User: The target is subunit IIB of a PTS sugar transporter from Bacillaceae: MRNILLVCAAGMSTSLLVQKMEKEAASMGHEGKIWAVSVDEINAHIDSADIVLVGPQIRYKLPKLKELGNEKGIPVEMINPSDYGMMNARNILEASFKILDGKGA

The starting binder is a nanobody, numbered sequentially along its chain: EVQLVESGGGQVETGGSLRLSCQASGSIDGLLPMAWFRQRPGKEREFVATIVIDKSKTTYGSSVKGRFTISRDNAKSTVYLQMNSLKPEDTAVYYCYAAKYGSASWGQGTQVTVSS

Modelled complex:
Amino acid sequence: MRNILLVCAAGMSTSLLVQKMEKEAASMGHEGKIWAVSVDEINAHIDSADIVLVGPQIRYKLPKLKELGNEKGIPVEMINPSDYGMMNARNILEASFKILDGKGA
Amino acid sequence: EVQLVESGGGQVETGGSLRLSCQASGSIDGLLPMAWFRQRPGKEREFVATIVIDKSKTTYGSSVKGRFTISRDNAKSTVYLQMNSLKPEDTAVYYCYAAKYGSASWGQGTQVTVSS
């Protein structure tokens, strides 16, 4: 089970990306949850995540978010800006799974 | 939908203690984190403490670690925040937060005022 937490600035575009990722993950046989929170909520959610994906609009927070992830053993990565802008859910999922597979079985 | 009701706020002198309560009701099945956030005057809302229900894991913001304790009573669907050694900097509106995947709920907030 692989829980993917998105952290984004706000808004309806994040909800649509989550919906596309959920649909694509289901077609890929993914078992786990995909959800999004605002950056100020991350501390309440990060312990429930296996990986954190950071929206490019909040890249300035990435160093602090990676520090938090390192403290908890949870990878934190920025979403590729082209994939985010095009809502390329499959690329985002594949990149996430590659990172998770690299951490172990 | 989850409804959250906070209580226990008030005014206390520096060095004092308060205990906040947050009772959850409604569609509470599958809630994973419950948490406390606060908003100090003129500041953005900040994280205080969380408890992940399934894992019984607690985490604290650095400014409150060692002074605040989050706990829960599953039978009452209630989360508590014990606040000891209070400082004027802890003056804020404290919000209860509960979430499950895809949704989150906030309480209305309870005022805590710590006088010098």

Where do they meet?

Model: Mainly along a helical stretch of the target that includes Glu41, Asn43, Ala44, His45, Asp47 and Ser48, with Lys33 and Trp35 alongside. Every structure here, and every gain, loss or tie, is a computational estimate, with nothing measured. Each step mutates the parent, the best binder so far.

User: In CDR2, Lys57 forms a salt bridge with target Asp47, and Thr59 hydrogen-bonds to it. With p.Lys57His/p.Thr59Phe, would binding suffer?

Model: Yes, predicted binding suffers badly, and no reliable pose emerges. Histidine is mostly uncharged and phenylalanine has no hydroxyl, so Asp47 probably loses both partners.

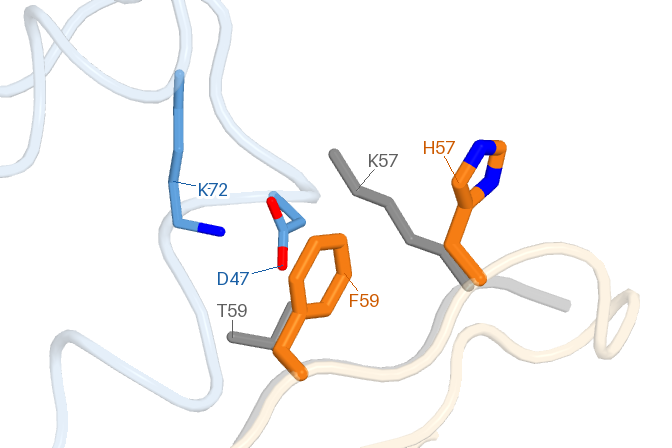
Binder p.Lys57His/p.Thr59Phe overlaid on the parent's pose near target Asp47 and Lys72, with old side chains gray, new ones orange and target residues blue. Throughout, dashed lines are the polar contacts of just the one model drawn; some don't hold up in repeat predictions, and the text doesn't count them.

User: Pro33 in CDR1 rests on target Ala44. Tyr97 in CDR3 also touches Ala44 and hydrogen-bonds to target Glu41 and His45. Would p.Pro33Ile/p.Tyr97Phe likely compromise the hold?

Model: Yes, the modelled hold is far weaker, with placement uncertain. Losing the tyrosine hydroxyl could explain that, but so could replacing the compact proline.

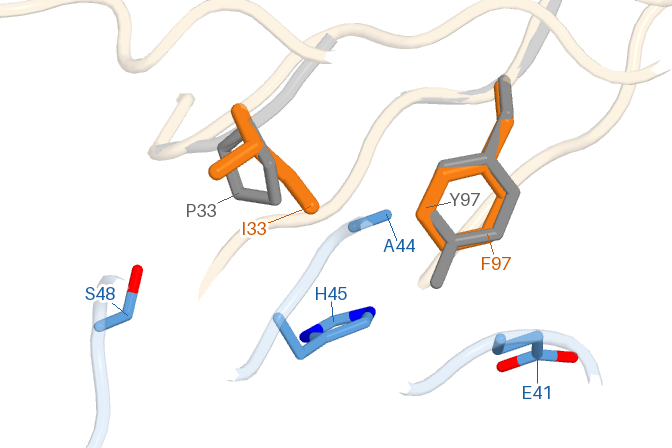
Binder p.Pro33Ile/p.Tyr97Phe on the parent's pose, near target Glu41, Ala44 and His45.

User: Ala35 in CDR1 grazes target Ala44, while Tyr101 in CDR3 lies against target Lys33 and Trp35. Does p.Ala35Val/p.Tyr101Phe compromise binding relative to the parent?

Model: Yes, severely, by prediction, leaving no trustworthy pose. Both changes look modest; valine may crowd its surroundings, or the tyrosine hydroxyl may matter.

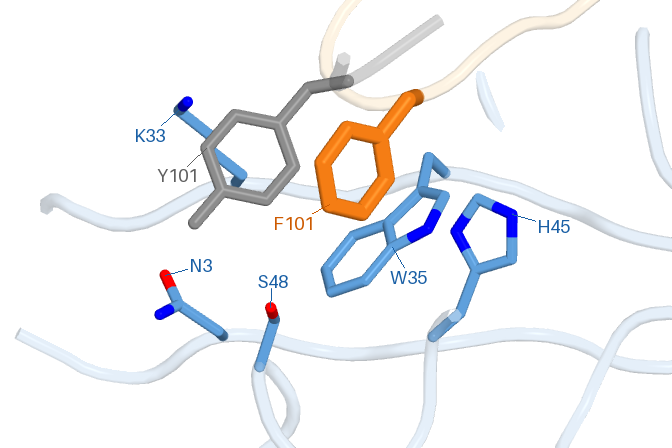
Binder p.Tyr101Phe beside target Lys33 and Trp35.

User: Pro33 sits on target Ala44, and Ala99 in CDR3 brushes target His45. Quick check on p.Pro33Ala/p.Ala99Leu: gain, loss or wash?

Model: A large predicted loss, without a dependable pose. Alanine may loosen CDR1, and leucine may be too bulky beside His45.

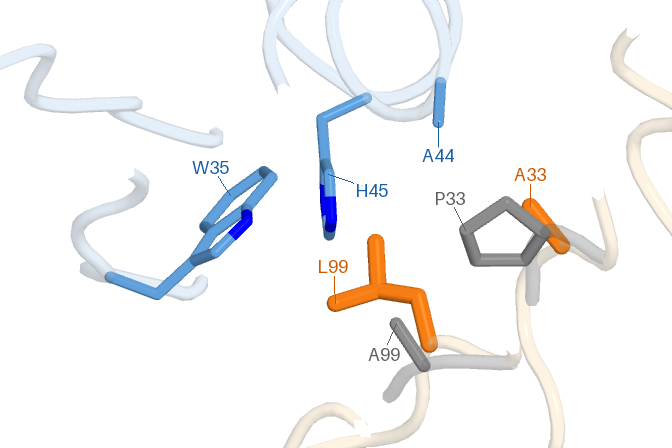
Binder p.Pro33Ala/p.Ala99Leu on the parent's pose, near target Trp35, Ala44 and His45.

User: Val52 in CDR2 just reaches target Asp47 and Ser48, while Lys100 in CDR3 has no lasting contact. Does the p.Val52Ile/p.Lys100Ser variant lose affinity?

Model: No, it gains a great deal of predicted affinity and becomes the parent. Ile52 packs against Asp47, while Ser100 makes no stable contact. The extra methyl group plausibly fills a gap, although removing the lysine could help indirectly.

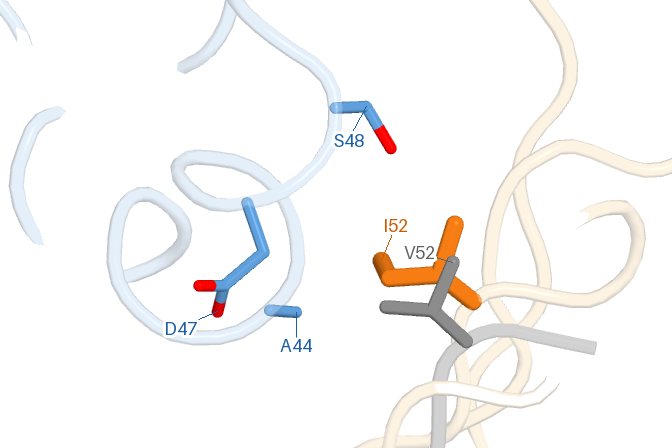
Binder p.Val52Ile beside target Ala44, Asp47 and Ser48.

User: Thr50 in CDR2 now both touches target Ala44 and hydrogen-bonds to its backbone. Tyr101 still meets target Lys33 and Trp35. Would binding suffer with p.Thr50Arg/p.Tyr101Thr?

Model: Yes, computed binding drops sharply and the pose is unresolved. Arginine may not fit against Ala44, and threonine offers Trp35 no ring.

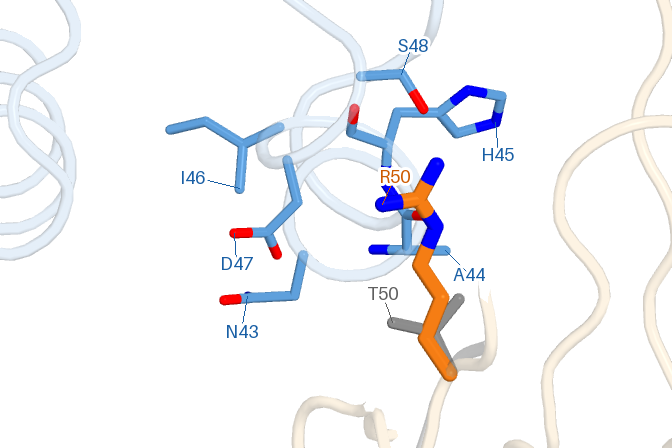
Binder p.Thr50Arg on the parent's pose, near target Asn43, Ala44 and Asp47.

User: Pro33 now rests against target His45, and Tyr97 bonds to target Glu41 and His45. Is p.Pro33Asp/p.Tyr97Asp likely to compromise the hold?

Model: Yes, the expected hold is much weaker, with no credible placement. Added negative charges probably suit this acidic helix poorly, and both packing rings are gone.

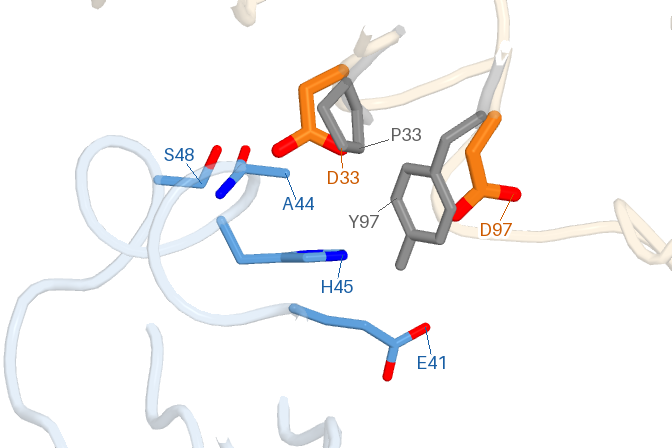
Binder p.Pro33Asp/p.Tyr97Asp on the parent's pose, near target Glu41, Ala44 and His45.

User: In CDR2, Lys55 now only skims target Asp47 and Ser48, and Ser56 has no regular contact. Does p.Lys55Asn/p.Ser56Gly compromise binding against the parent?

Model: Yes, heavily, in the prediction. Neither new residue keeps a target contact. The contacts hardly explain so large a drop; losing positive charge near Asp47 is one possibility.

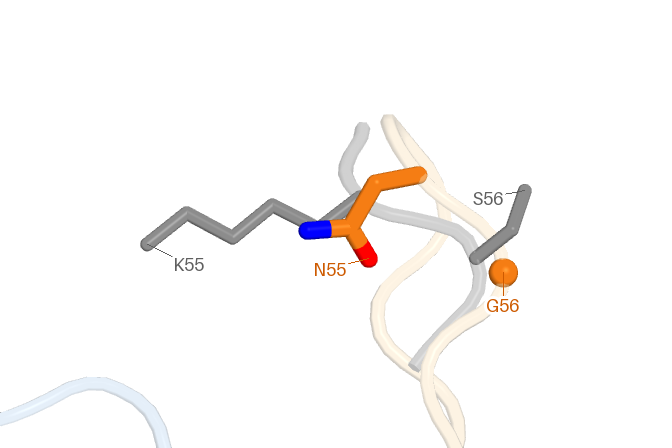
Binder p.Lys55Asn/p.Ser56Gly, with the parent overlaid on the new pose and no target residue near enough to draw.

User: Lys55 grazes target Asp47 and Ser48, while Tyr97 covers target Glu41, Ala44 and His45. Is p.Lys55Ile/p.Tyr97Met a gain, loss or wash?

Model: A steep computed loss, with no settled pose. Methionine is unlikely to replace the tyrosine's hydrogen bonds, and isoleucine removes a charge.

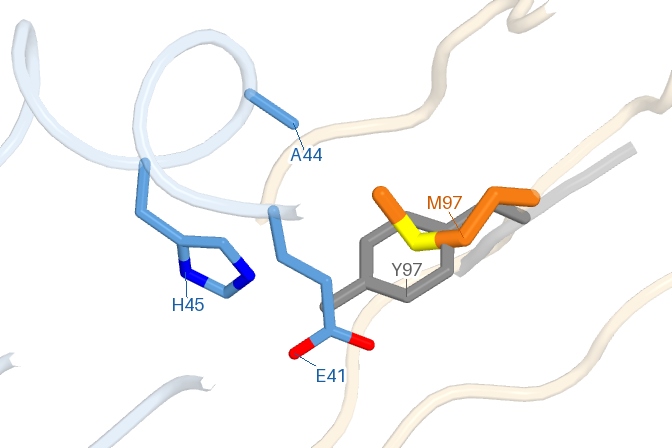
Binder p.Tyr97Met beside target Glu41, Ala44 and His45.

User: Pro33 touches target His45, and Thr50 bonds to the backbone of target Ala44. Does p.Pro33Leu/p.Thr50Met lose affinity?

Model: Yes, much predicted affinity is lost, and placement is doubtful. Larger side chains may hold the helix away, and methionine lacks threonine's hydroxyl.

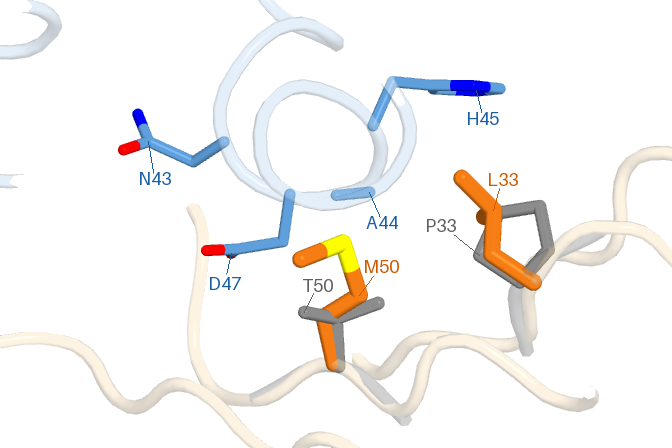
Binder p.Pro33Leu/p.Thr50Met on the parent's pose, near target Ala44 and His45.

User: Tyr97 engages target Glu41, Ala44 and His45; Tyr101 engages target Lys33 and Trp35. If p.Tyr97Lys/p.Tyr101Ser were made, would binding suffer?

Model: Yes, modelled binding suffers greatly, with no firm pose. Lysine could in principle pair with Glu41, but that apparently cannot make up for two missing aromatic rings.

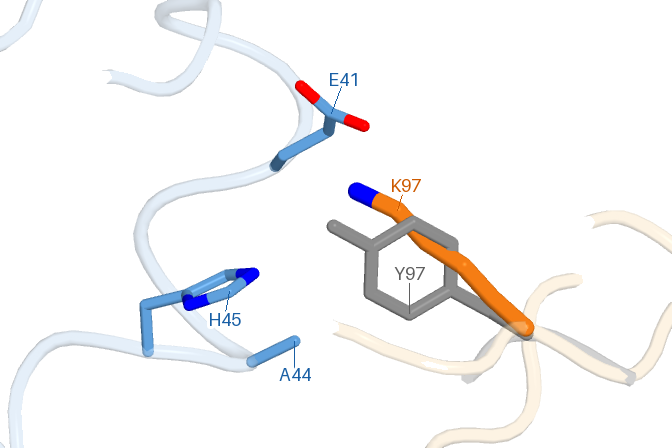
Binder p.Tyr97Lys on the parent's pose, near target Glu41, Ala44 and His45.

User: Leu32 in CDR1 nestles against target Trp35 and Ser48, and Lys55 brushes target Asp47 and Ser48. Would p.Leu32Pro/p.Lys55Gly likely weaken the hold?

Model: Yes, the predicted hold weakens greatly, and the pose is unreliable. Proline may distort CDR1 and shorten its reach toward Trp35, while glycine strips away the lysine's charge.

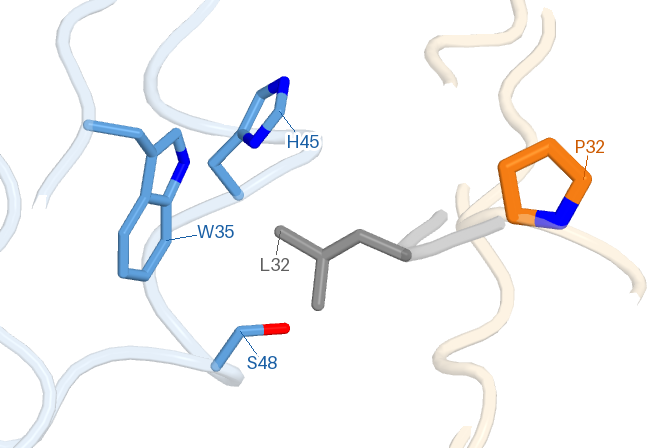
Binder p.Leu32Pro on the parent's pose, near target Trp35, His45 and Ser48.

User: Gly30 in CDR1 has no persistent contact, and Lys55 lightly touches target Asp47 and Ser48. Does p.Gly30Ser/p.Lys55Thr compromise binding relative to the parent?

Model: Yes, by a wide computed margin. Neither new residue holds a contact, the binder shifts, and Tyr97 loses its hydrogen bond to target Glu41. Peripheral residues may therefore help position the central ones.

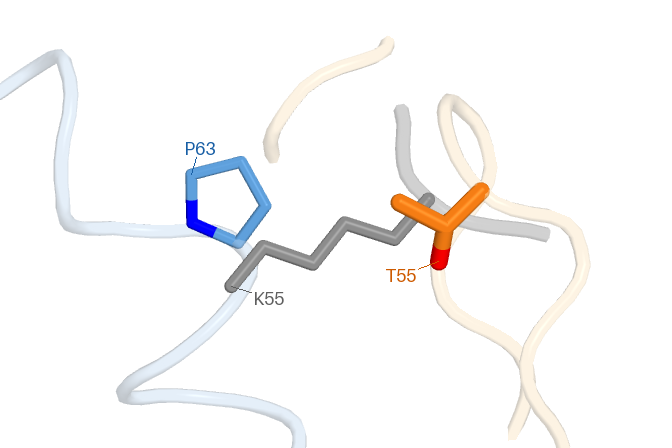
Binder p.Lys55Thr near target Pro63, with the parent overlaid on the new pose.

User: Ala35 skims target Ala44, and Tyr97 hydrogen-bonds to target Glu41 and His45. Gain, loss or wash for p.Ala35Gly/p.Tyr97Phe?

Model: A large expected loss, with placement unclear. Phe97 has now fared badly with different partners, which suggests the hydroxyl matters, though glycine could also destabilize the nanobody.

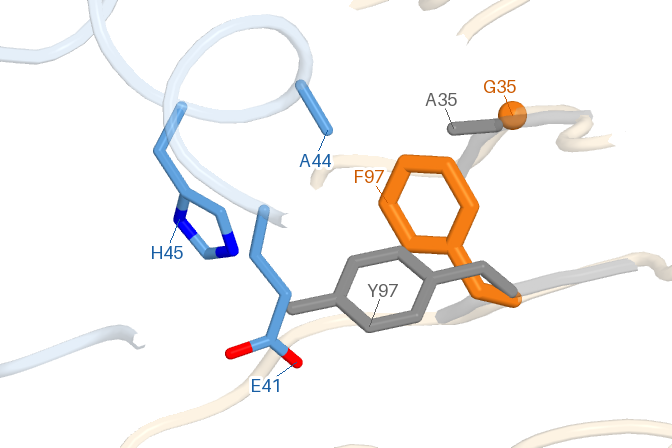
Binder p.Ala35Gly/p.Tyr97Phe on the parent's pose, near target Glu41, Ala44 and His45.

User: Tyr97 lies on target Glu41, Ala44 and His45, and Tyr101 on target Lys33 and Trp35. Does the p.Tyr97Trp/p.Tyr101Ser variant lose affinity?

Model: Yes, predicted affinity plunges and no convincing pose remains. Tryptophan is bulkier and places its hydrogen-bond donor differently, but the missing ring at 101 could equally be responsible.

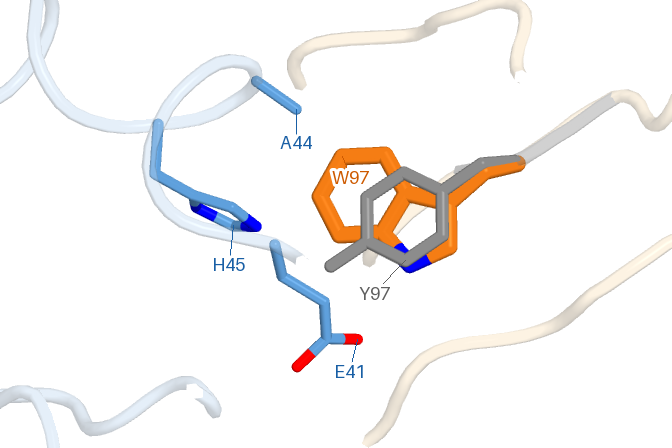
Binder p.Tyr97Trp on the parent's pose, near target Glu41, Ala44 and His45.

User: Thr59 bonds to target Asp47, and Tyr101 leans on target Lys33 and Trp35. Would binding suffer under p.Thr59Ile/p.Tyr101Ser?

Model: Yes, computed binding is far poorer, with an uncertain pose. Isoleucine keeps threonine's branching without its hydroxyl, so both flanks of the interface probably weaken.

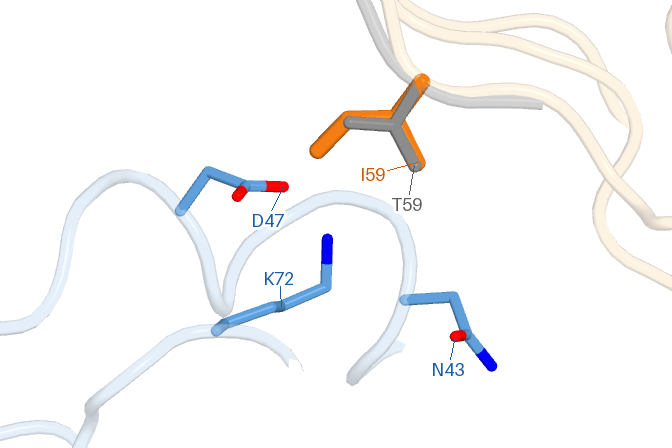
Binder p.Thr59Ile on the parent's pose, near target Asn43, Asp47 and Lys72.

User: Ser56 has no consistent contact, and Ala104 in CDR3 grazes target Glu41. Would p.Ser56Gly/p.Ala104Lys likely compromise the hold?

Model: Unlikely; the predicted hold tightens, and this becomes the parent, retaining Ile52 and Ser100. Lys104 lies against Glu41 and forms a salt bridge with it, while Gly56 still has no stable contact. That charge pair is the likely reason, though it is not tested alone. Gly56 appears tolerable, which casts more suspicion on Asn55 in the earlier pairing.

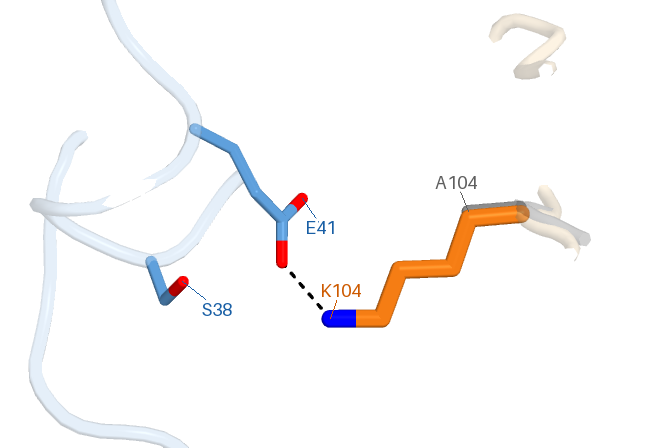
Binder p.Ala104Lys beside target Ser38 and Glu41.

User: Leu32 contacts target Trp35 and Ser48, and Tyr101 contacts target Lys33 and Trp35. Does p.Leu32Asn/p.Tyr101Asn compromise binding relative to this parent?

Model: Yes, predicted binding is much worse. Both asparagines merely brush Lys33. Binder Phe47 gains packing on target Ala44 and Ile52 regains it on target Asp47, but this apparently cannot offset leaving Trp35 without its two large partners.

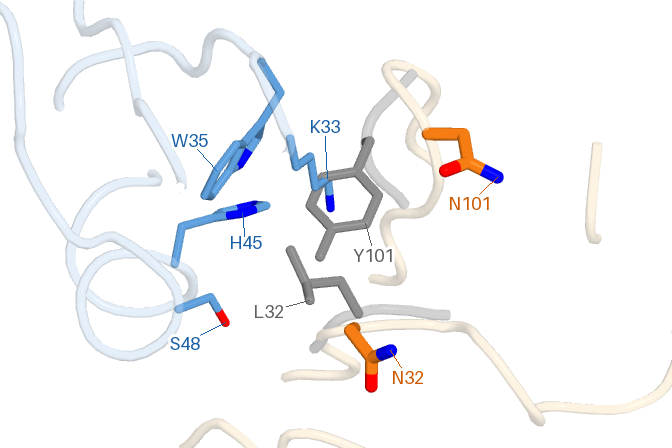
Binder p.Leu32Asn/p.Tyr101Asn near target Lys33, Trp35 and Ser48.

User: From those same Leu32 and Tyr101 contacts around target Trp35, is p.Leu32Phe/p.Tyr101Asn a gain, loss or wash?

Model: A large modelled loss. Phe32 packs against target Lys33 and Trp35, binder Leu31 picks up Lys33, and Ile52 meets target Asp47, but Asn101 has no lasting contact. A ring at 32 seemingly cannot substitute for Tyr101.

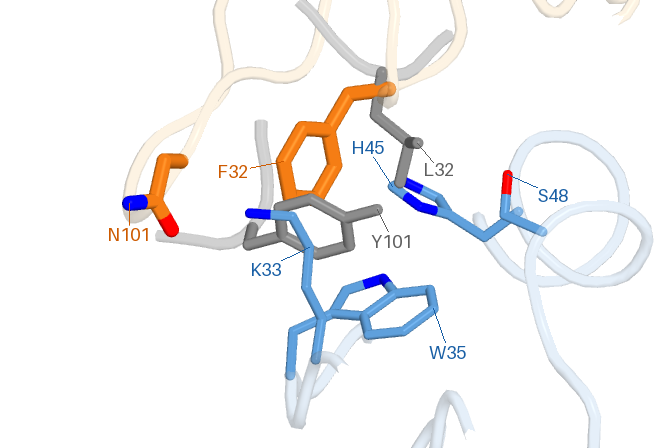
Binder p.Leu32Phe/p.Tyr101Asn near target Lys33, Trp35 and Ser48.

User: Which design is best overall?

Model: The one carrying p.Val52Ile/p.Ser56Gly/p.Lys100Ser/p.Ala104Lys: EVQLVESGGGQVETGGSLRLSCQASGSIDGLLPMAWFRQRPGKEREFVATIIIDKGKTTYGSSVKGRFTISRDNAKSTVYLQMNSLKPEDTAVYYCYAASYGSKSWGQGTQVTVSS

It is predicted to bind far better than the start, with moderate confidence in its interface. Ile52's packing is not a steady feature of this model, so the reason for the larger gain remains tentative.

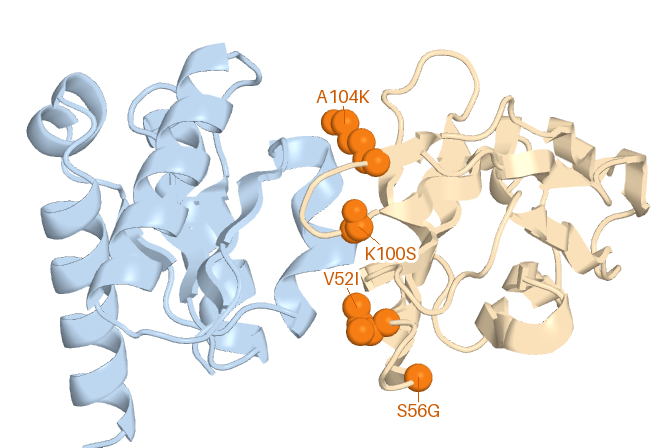
The whole final complex, with the target pale blue, the binder pale orange and side chains that differ from the start as orange spheres.

User: What does this target want from a binder?

Model: The predictions favor a close fit around target Ala44 and His45, made by compact Pro33, Thr50 with its hydrogen bond to the target backbone, and Tyr97, whose ring packs there while it hydrogen-bonds to target Glu41 and His45. Framework Phe37 and Phe47 add packing on target Ala44 and Asn43, respectively.

The acidic residues on either side suit positive charges and hydrogen-bond donors: Lys57 and Thr59 for target Asp47, and Lys104 for target Glu41. Beside the helix, target Trp35 suits hydrophobic and aromatic cover from Leu32 and Tyr101.

The predicted gains come from pairs that lengthen a side chain barely reaching the target, at 52 or 104, while preserving those anchors, although a similar extension at 99, paired with losing Pro33, fares badly. The predictions disfavor replacing either interface tyrosine or Pro33, adding bulk or acid at the center, removing Asp47's polar partners, and giving up Lys55 despite its slight contact. Since all mutations come in pairs, these single-position preferences are inferences.